# Editing a minibinder against phosphopantetheine adenylyltransferase

Our target is phosphopantetheine adenylyltransferase from Paenibacillus: MRAIYPGSFDPFTLGHLNILERAVRLFDHIDIVVAGNRSKQYMFTADQRYRIVQLSTEHITNSISVVSFPGIVADYIKDNKIDVIIRGIRGSSDLDYEIKLEQYNRKACFAETIYLTPGTEHLNTSSTLVRMFLQTNKPELAAEYVTPNALDYIMQA

We start from this 93-residue minibinder: QLEEYREEFEEVEKTSKNPKEYAREAYEIFKRILQEDVGLSDEEARRMVKVFFPDDFDGDFDEYFSDDVFDARAVFNFFMNMSPEELSELFKR

A model of the two together, with the target as the first chain:
Amino acid sequence: MRAIYPGSFDPFTLGHLNILERAVRLFDHIDIVVAGNRSKQYMFTADQRYRIVQLSTEHITNSISVVSFPGIVADYIKDNKIDVIIRGIRGSSDLDYEIKLEQYNRKACFAETIYLTPGTEHLNTSSTLVRMFLQTNKPELAAEYVTPNALDYIMQA
Amino acid sequence: QLEEYREEFEEVEKTSKNPKEYAREAYEIFKRILQEDVGLSDEEARRMVKVFFPDDFDGDFDEYFSDDVFDARAVFNFFMNMSPEELSELFKR
Repeated sequence: MRAIYPGSFDPFTLGHLNILERAVRLFDHIDIVVAGNRSKQYMFTADQRYRIVQLSTEHITNSISVVSFPGIVADYIKDNKIDVIIRGIRGSSDLDYEIKLEQYNRKACFAETIYLTPGTEHLNTSSTLVRMFLQTNKPELAAEYVTPNALDYIMQA
Repeated sequence: QLEEYREEFEEVEKTSKNPKEYAREAYEIFKRILQEDVGLSDEEARRMVKVFFPDDFDGDFDEYFSDDVFDARAVFNFFMNMSPEELSELFKR
């Protein structure tokens, strides 16, 4: 059974990592799919987002593969015969949206979606907060939401 | 004031029809917080919030795998735990 953890990861955070660390207990191997839409504005390039994921996940490399995929995630799912999509849920409104997304996904592919919640300390962790802290020149606040190696990379880039 | 924003955000979470509508409605709440509690101009508030809430979420398959649509609660909770002075300092250079 093959599983993916897809996302834009702009950037990958401790919240994403917490979900991933829980997921690797359920699956022998997980593809972390760094996805992108050419029409979207990202703070980090696809290569930067991919690198940040790599740097954040060095402690579990034998359980994961990090993949930068510029195409449509549904095609990745079909081409690689993915069985399971892993999603994070942080609140009841996320669930309502995730049910709608799952109905849409059934039209596009046959992979099943599972939902994991983050630990309590990560319920407020978000890529949007990290981007806000970096744009307002408050990297000390961003440090609470990303791994140290990822932050070092972000600050040198 | 704080409780009014909380009630408003919770209503948006319950009633939004799709991720694009959710993002748009959350955008308006955050914009108002920045204008009324931080004192940003309309244009400054729009620029700040637009970075966080892209305006082209149409609900296609790739859009649904983006994290950005679902970050609004985390940002909201962060703002609601700050004083007006702390919020103002965050958005000043």

The site includes a helical face of the target carrying Y97 and L101, a hydrophobic patch around L129, M132 and F133, and polar residues such as K40, R87 and R90. The binder meets it mainly with helix 4 and the preceding loop, supported by its other helices. Every structure and outcome here comes from computer prediction, not from an assay.

Edits are always in the binder, and we compare each variant with the best design so far.

## 1. Positions 70 and 78

Changing F to L at position 70 and F to M at position 78 is predicted to be damaging. In helix 4, F70 lies against target Y97 and L101, and F78 against target L129, M132 and F133. The variant cannot be placed reliably, so we cannot tell which lost ring matters. We keep the starting design.

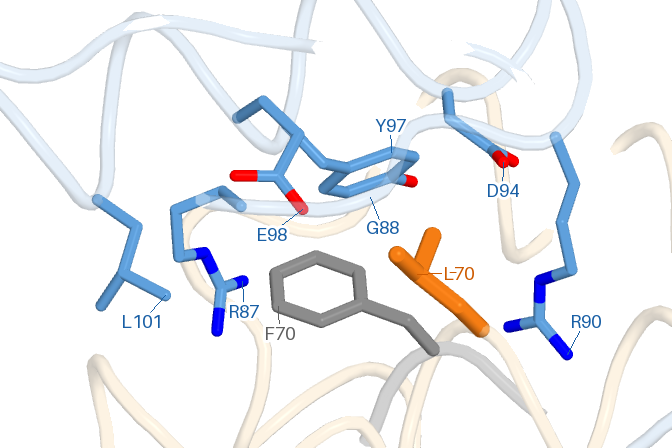
F to L at position 70 near target R90, Y97 and L101, with the old side chain gray, the new one orange and target residues blue. Each close-up shows one of several predicted models, with close polar atoms joined by dashes; a bond that most other predictions lack is treated as absent in the text.

## 2. Position 19

With P to L at position 19, predicted affinity is higher, and we carry the edit forward. Both residues touch target Y97 from helix 2, but the pose shifts, and binder D62 gains a hydrogen bond to target N37. Leucine's longer, more flexible side chain may settle better against the ring.

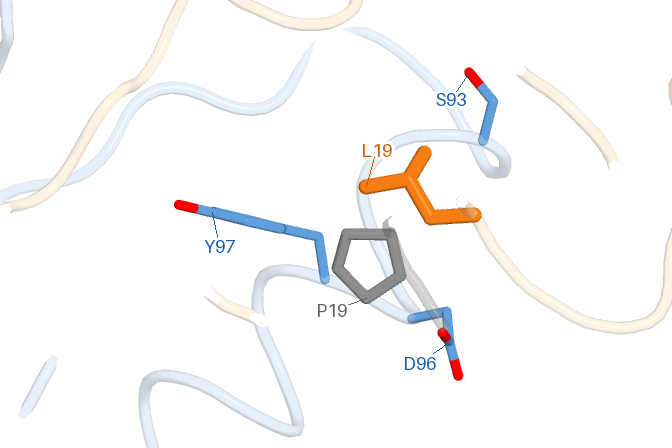
P to L at position 19, with target S93, D96 and Y97.

## 3. Positions 64 and 68

Y to A at position 64 with D to P at position 68 is expected to give a weaker binder, and we drop both. Loop residue Y64 rests on target G36, N37, G71 and I72, while D68 only grazes the area around target S127 and R131. No dependable pose emerges. Alanine gives up surface, and proline may disturb helix 4.

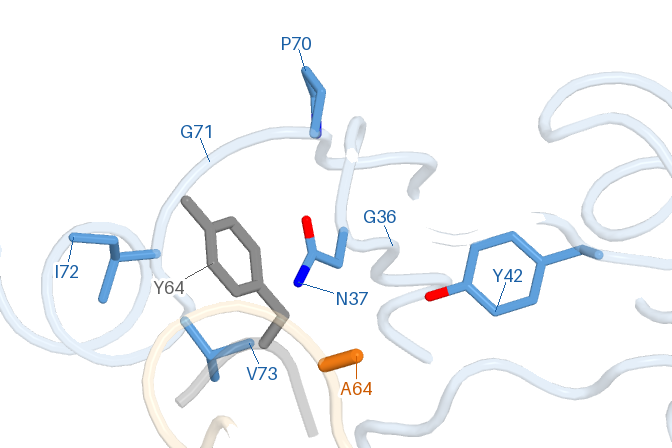
Y to A at position 64, with target G36, N37, G71 and I72.

## 4. Positions 68 and 78

For D to N at position 68 and F to Y at position 78, the predicted effect is negative, so neither stays. One edit removes a negative charge near target R131; the other brings a hydroxyl to the hydrophobic patch. The pose is too uncertain to separate them.

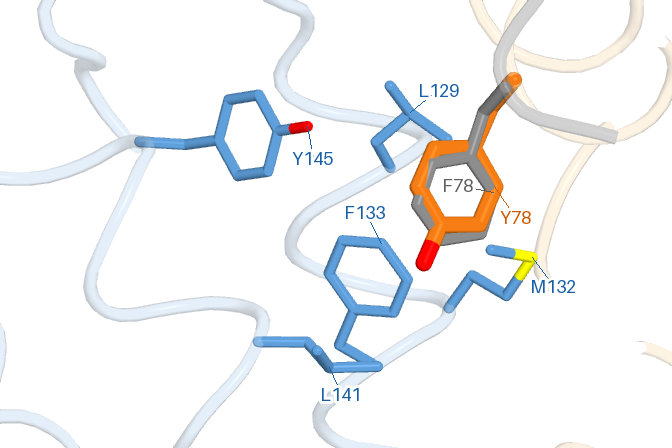
F to Y at position 78, with target L129, M132 and F133.

## 5. Positions 68 and 75

D to Y at position 68 with V to F at position 75 is predicted to be severely damaging and is discarded. V75 nestles against target T128 and L129, and D68 lies near target R131. Large rings may crowd this face of helix 4, though we have no trustworthy pose to check.

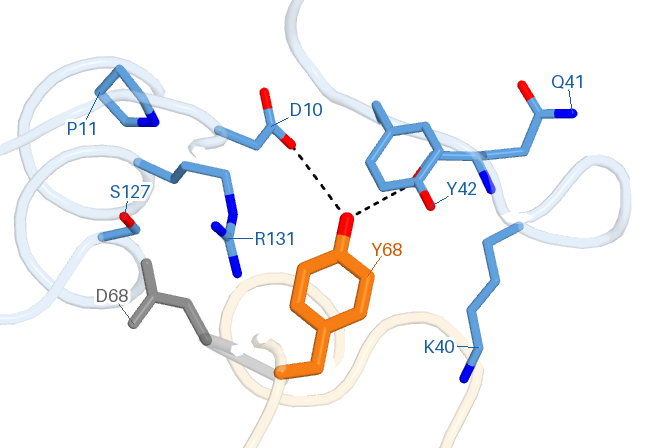
D to Y at position 68, with target K40, S127 and R131.

## 6. Position 19

L to M at position 19 is predicted to be tolerated. Methionine keeps the contact with target Y97, although binder D62 loses its hydrogen bond to target N37. Either flexible hydrophobic side chain seems to serve, and we stay with leucine.

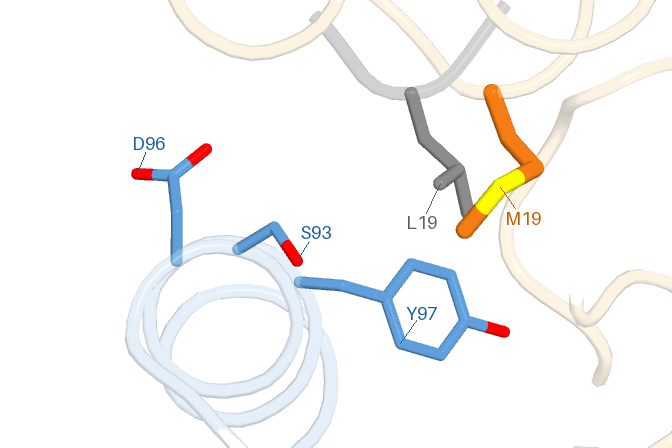
L to M at position 19, with target S93, D96 and Y97.

## 7. Positions 52 and 78

Together, F to M at position 52 and F to Y at position 78 are predicted to be advantageous, and we adopt both. In helix 3, F52 touches target M132; M52 also reaches target T128, and its backbone hydrogen-bonds to target T128 and R131. Y78 keeps phenylalanine's partners. Tyrosine is evidently acceptable here, which casts suspicion on N68 in variant 4, though M52 could be compensating.

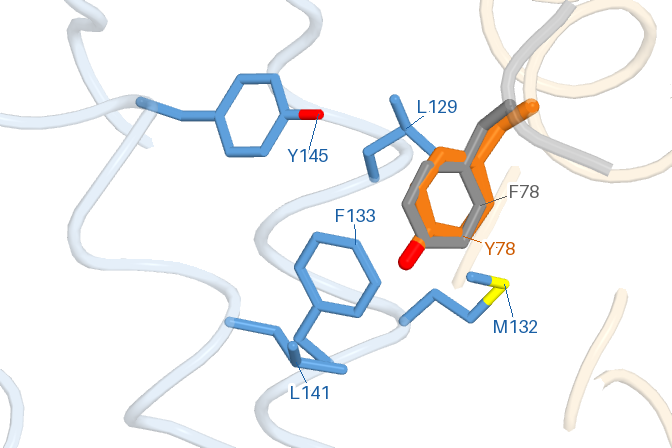
F to Y at position 78, with target L129, M132, F133 and Y145.

## 8. Position 61

F to D at position 61 is predicted to be harmless. This loop residue gives up its contact with target Y97 and finds no lasting partner, while its neighbours rearrange. The ring appears dispensable, but with nothing gained we keep F61.

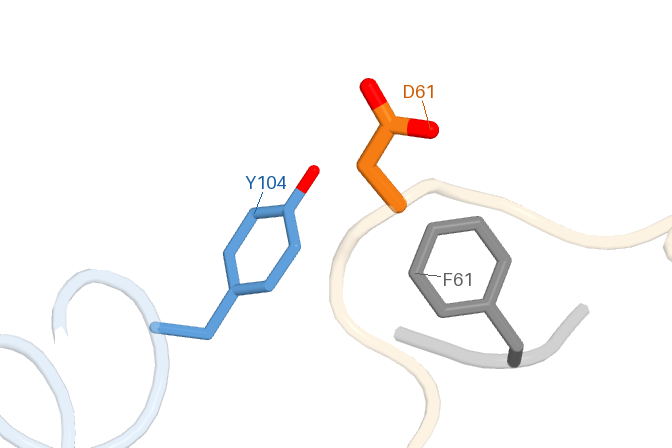
F to D at position 61 near target Y104, with the old binder laid onto the new pose.

## 9. Positions 53 and 61

Predicted affinity is much lower with F to P at position 53 and F to Y at position 61, and we reject the pair. F53 contacts target T128 and F61 contacts target Y97; the variant has no reliable placement. Since position 61 accepts aspartate, proline is the likelier culprit, perhaps by constraining the loop after helix 3.

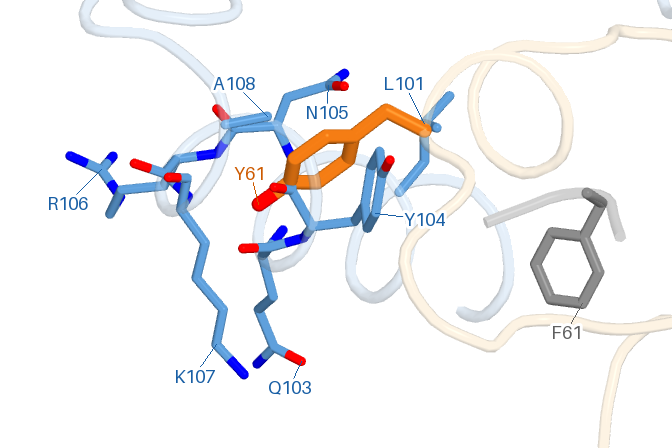
F to Y at position 61 near target L101, Y104 and N105, with the variant laid onto the earlier design's pose.

## 10. Position 18

N to Q at position 18 is predicted to be harmful, so asparagine remains. Both loop residues merely brush target K100, which explains little. The cost may be indirect, since binder D55 loses its salt bridge to target K40 and binder F61 leaves target Y97.

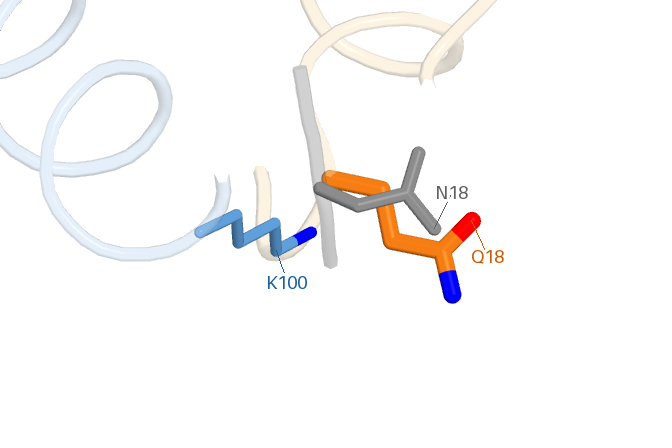
N to Q at position 18, with target K100.

## 11. Position 74

A to V at position 74 is expected to make a stronger binder, and it joins the best design so far. Alanine touches target N124, while valine reaches target S126 as well. Its extra methyl groups plausibly fill space beside helix 4, outweighing a lost hydrogen bond between binder N77 and target N124.

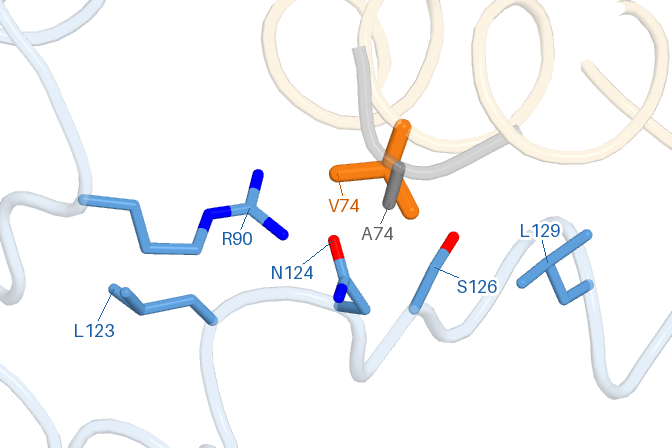
A to V at position 74, with target R90, N124 and S126.

## 12. Positions 63 and 64

The predicted effect of E to R at position 63 and Y to D at position 64 is positive, and both go forward. Previously, E63 lies against target I72, and Y64 against target G36 and N37. Now R63 only skims target N37, and D64 skims target Y97 and L101. These faint contacts do not explain the gain.

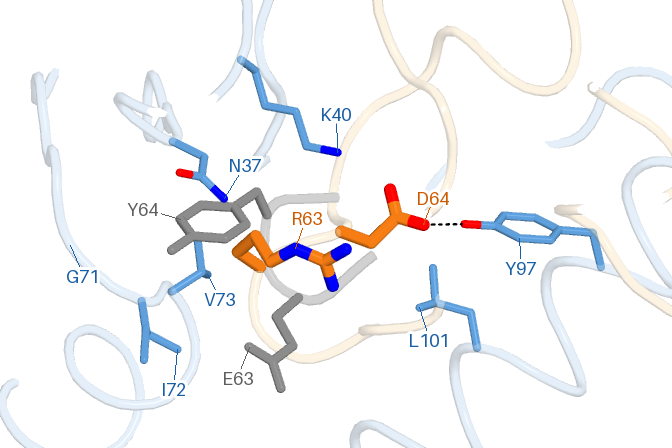
E to R at position 63 and Y to D at position 64, with target N37, K40, I72 and Y97.

## 13. Positions 57 and 70

F to G at position 57 with F to S at position 70 is predicted to be helpful, and we keep both. Loop position 57 has no persistent target contact either way. F70 by now only grazes target R90 and D94, whereas S70 hydrogen-bonds to R90 and touches target Y97. A small polar residue may suit that arginine, but glycine's flexibility could also contribute.

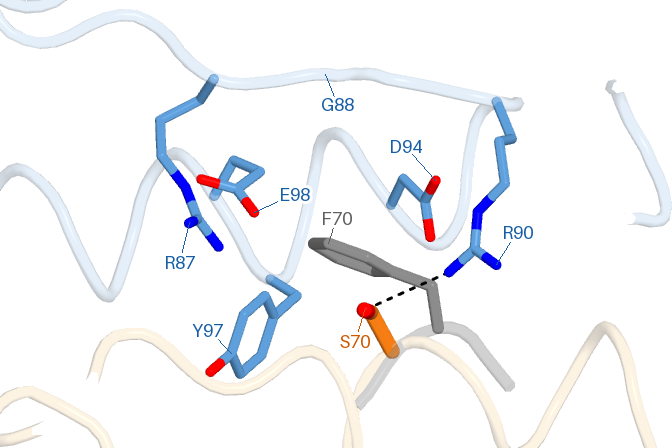
F to S at position 70, with target R90, D94 and Y97.

## 14. Position 91

With F to M at position 91, predicted affinity is essentially unchanged, and F91 stays. In helix 5, methionine holds on to target M132 but loses target T136, which binder R93 picks up. Hydrophobic contact seems sufficient without a ring.

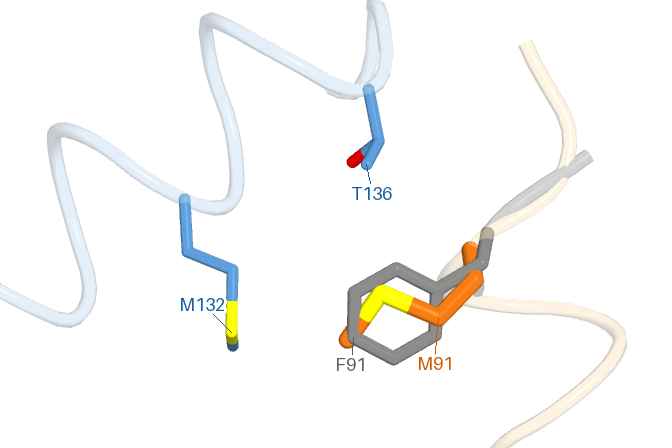
F to M at position 91, with target M132 and T136.

## 15. Position 92

K to S at position 92 is predicted to be tolerated, without improving on lysine, which we retain. The backbone of K92 hydrogen-bonds to target K138, while serine only brushes target T136 and K138. That bond near the binder's tail apparently matters little.

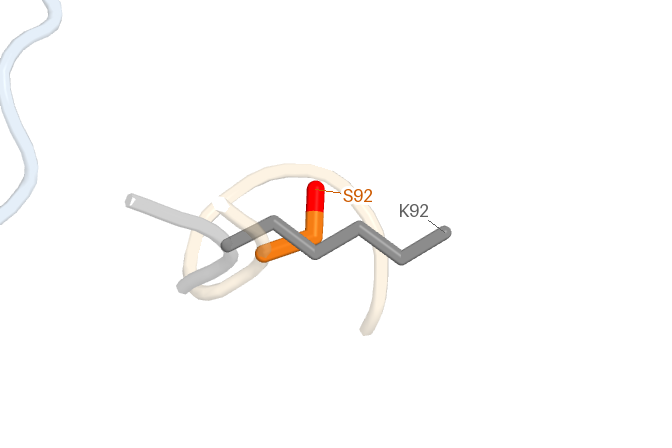
K to S at position 92, with no target residue close enough to be drawn.

## 16. Positions 26 and 66

A to M at position 26 and S to L at position 66 give a lower predicted affinity, so we set them aside. Position 26, in helix 2, has no stable target contact in either form. Loop residue S66 hydrogen-bonds to target K40 and, through its backbone, to target Y97. Leucine trades those bonds for contact with target Y97, E98 and L101, and binder R63 ends up near the like charge of target R87.

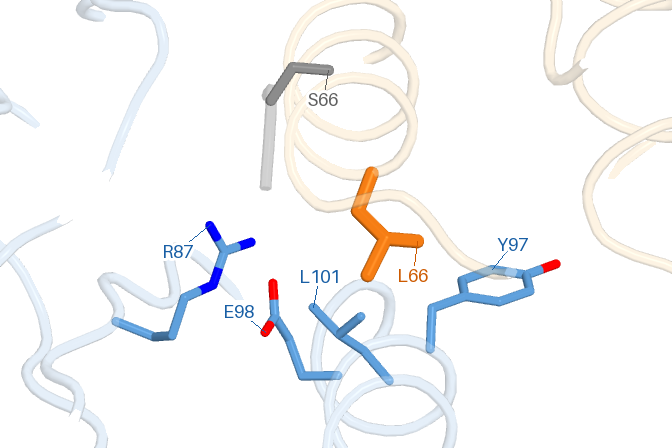
S to L at position 66 near target R87, Y97, E98 and L101, with the old binder laid onto the new pose.

## 17. Positions 66 and 77

S to L at position 66 with N to K at position 77 is predicted to be damaging and is not kept. In helix 4, N77 has no steady partner and K77 hardly reaches target N124. L66 again loses serine's hydrogen bonds, and binder R63 again approaches target R87. The repetition points to leucine, although it is never tested alone.

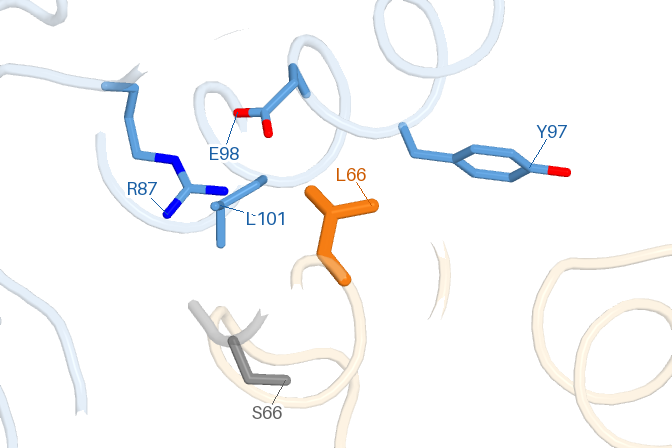
S to L at position 66 beside target R87, Y97 and L101, with the old binder laid onto the new pose.

## 18. Position 71

D to S at position 71 is expected to give a weaker binder, so aspartate stays. From helix 4, D71 forms a salt bridge with target R90 and hydrogen bonds with target S126 and T128. Serine still bonds to R90 and S126, but loses the charge pairing and the hold on T128, probably explaining the drop.

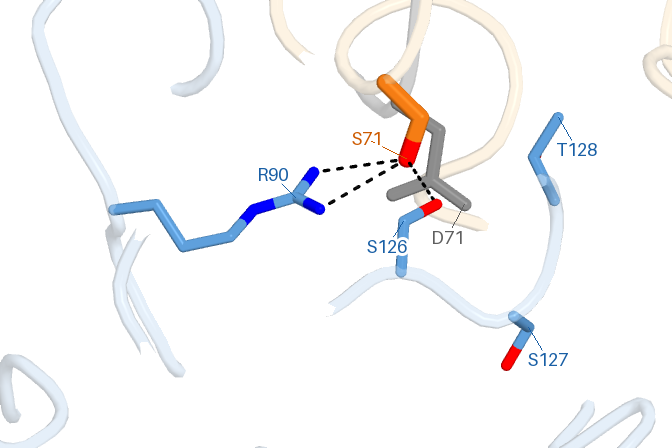
D to S at position 71, with target R90, S126, S127 and T128.

## What this target wants

The best design overall is variant 13: QLEEYREEFEEVEKTSKNLKEYAREAYEIFKRILQEDVGLSDEEARRMVKVMFPDDGDGDFDRDFSDDVSDARVVFNYFMNMSPEELSELFKR

It carries L19, M52, G57, R63, D64, S70, V74 and Y78. Its predicted affinity is far higher than at the start, and its interface is modelled with confidence.

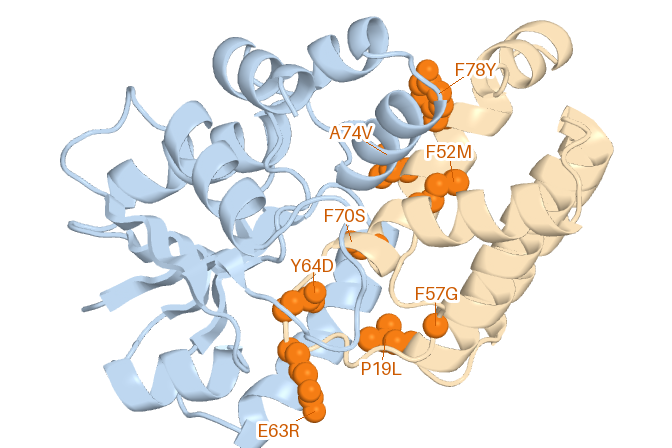
The whole final complex, with the target pale blue, the binder pale orange and side chains that differ from the start as orange spheres.

The predictions favor an acidic centre facing the target's basic residues. The clearest case is binder D71, pairing with target R90. In the final model, binder D64 also pairs with target K40, D67 with target R87, and D68 with target K40 and R131. Serines at positions 66 and 70 add hydrogen bonds.

Around that centre, they favor hydrophobic contact: leucine or methionine at position 19 against target Y97, and valine at position 74 beside target N124 and S126. Binder M52, V75, Y78, F79 and F91 cover the patch from target T128 to F133, while binder F65 sits among target P6, V73 and L101. Positions 61 and 92 appear more forgiving.

The predictions argue against serine at position 71 and glutamine at position 18. On evidence from paired edits only, they also disfavor proline at position 53, leucine at position 66, phenylalanine at position 75, and replacing the aspartate at position 68.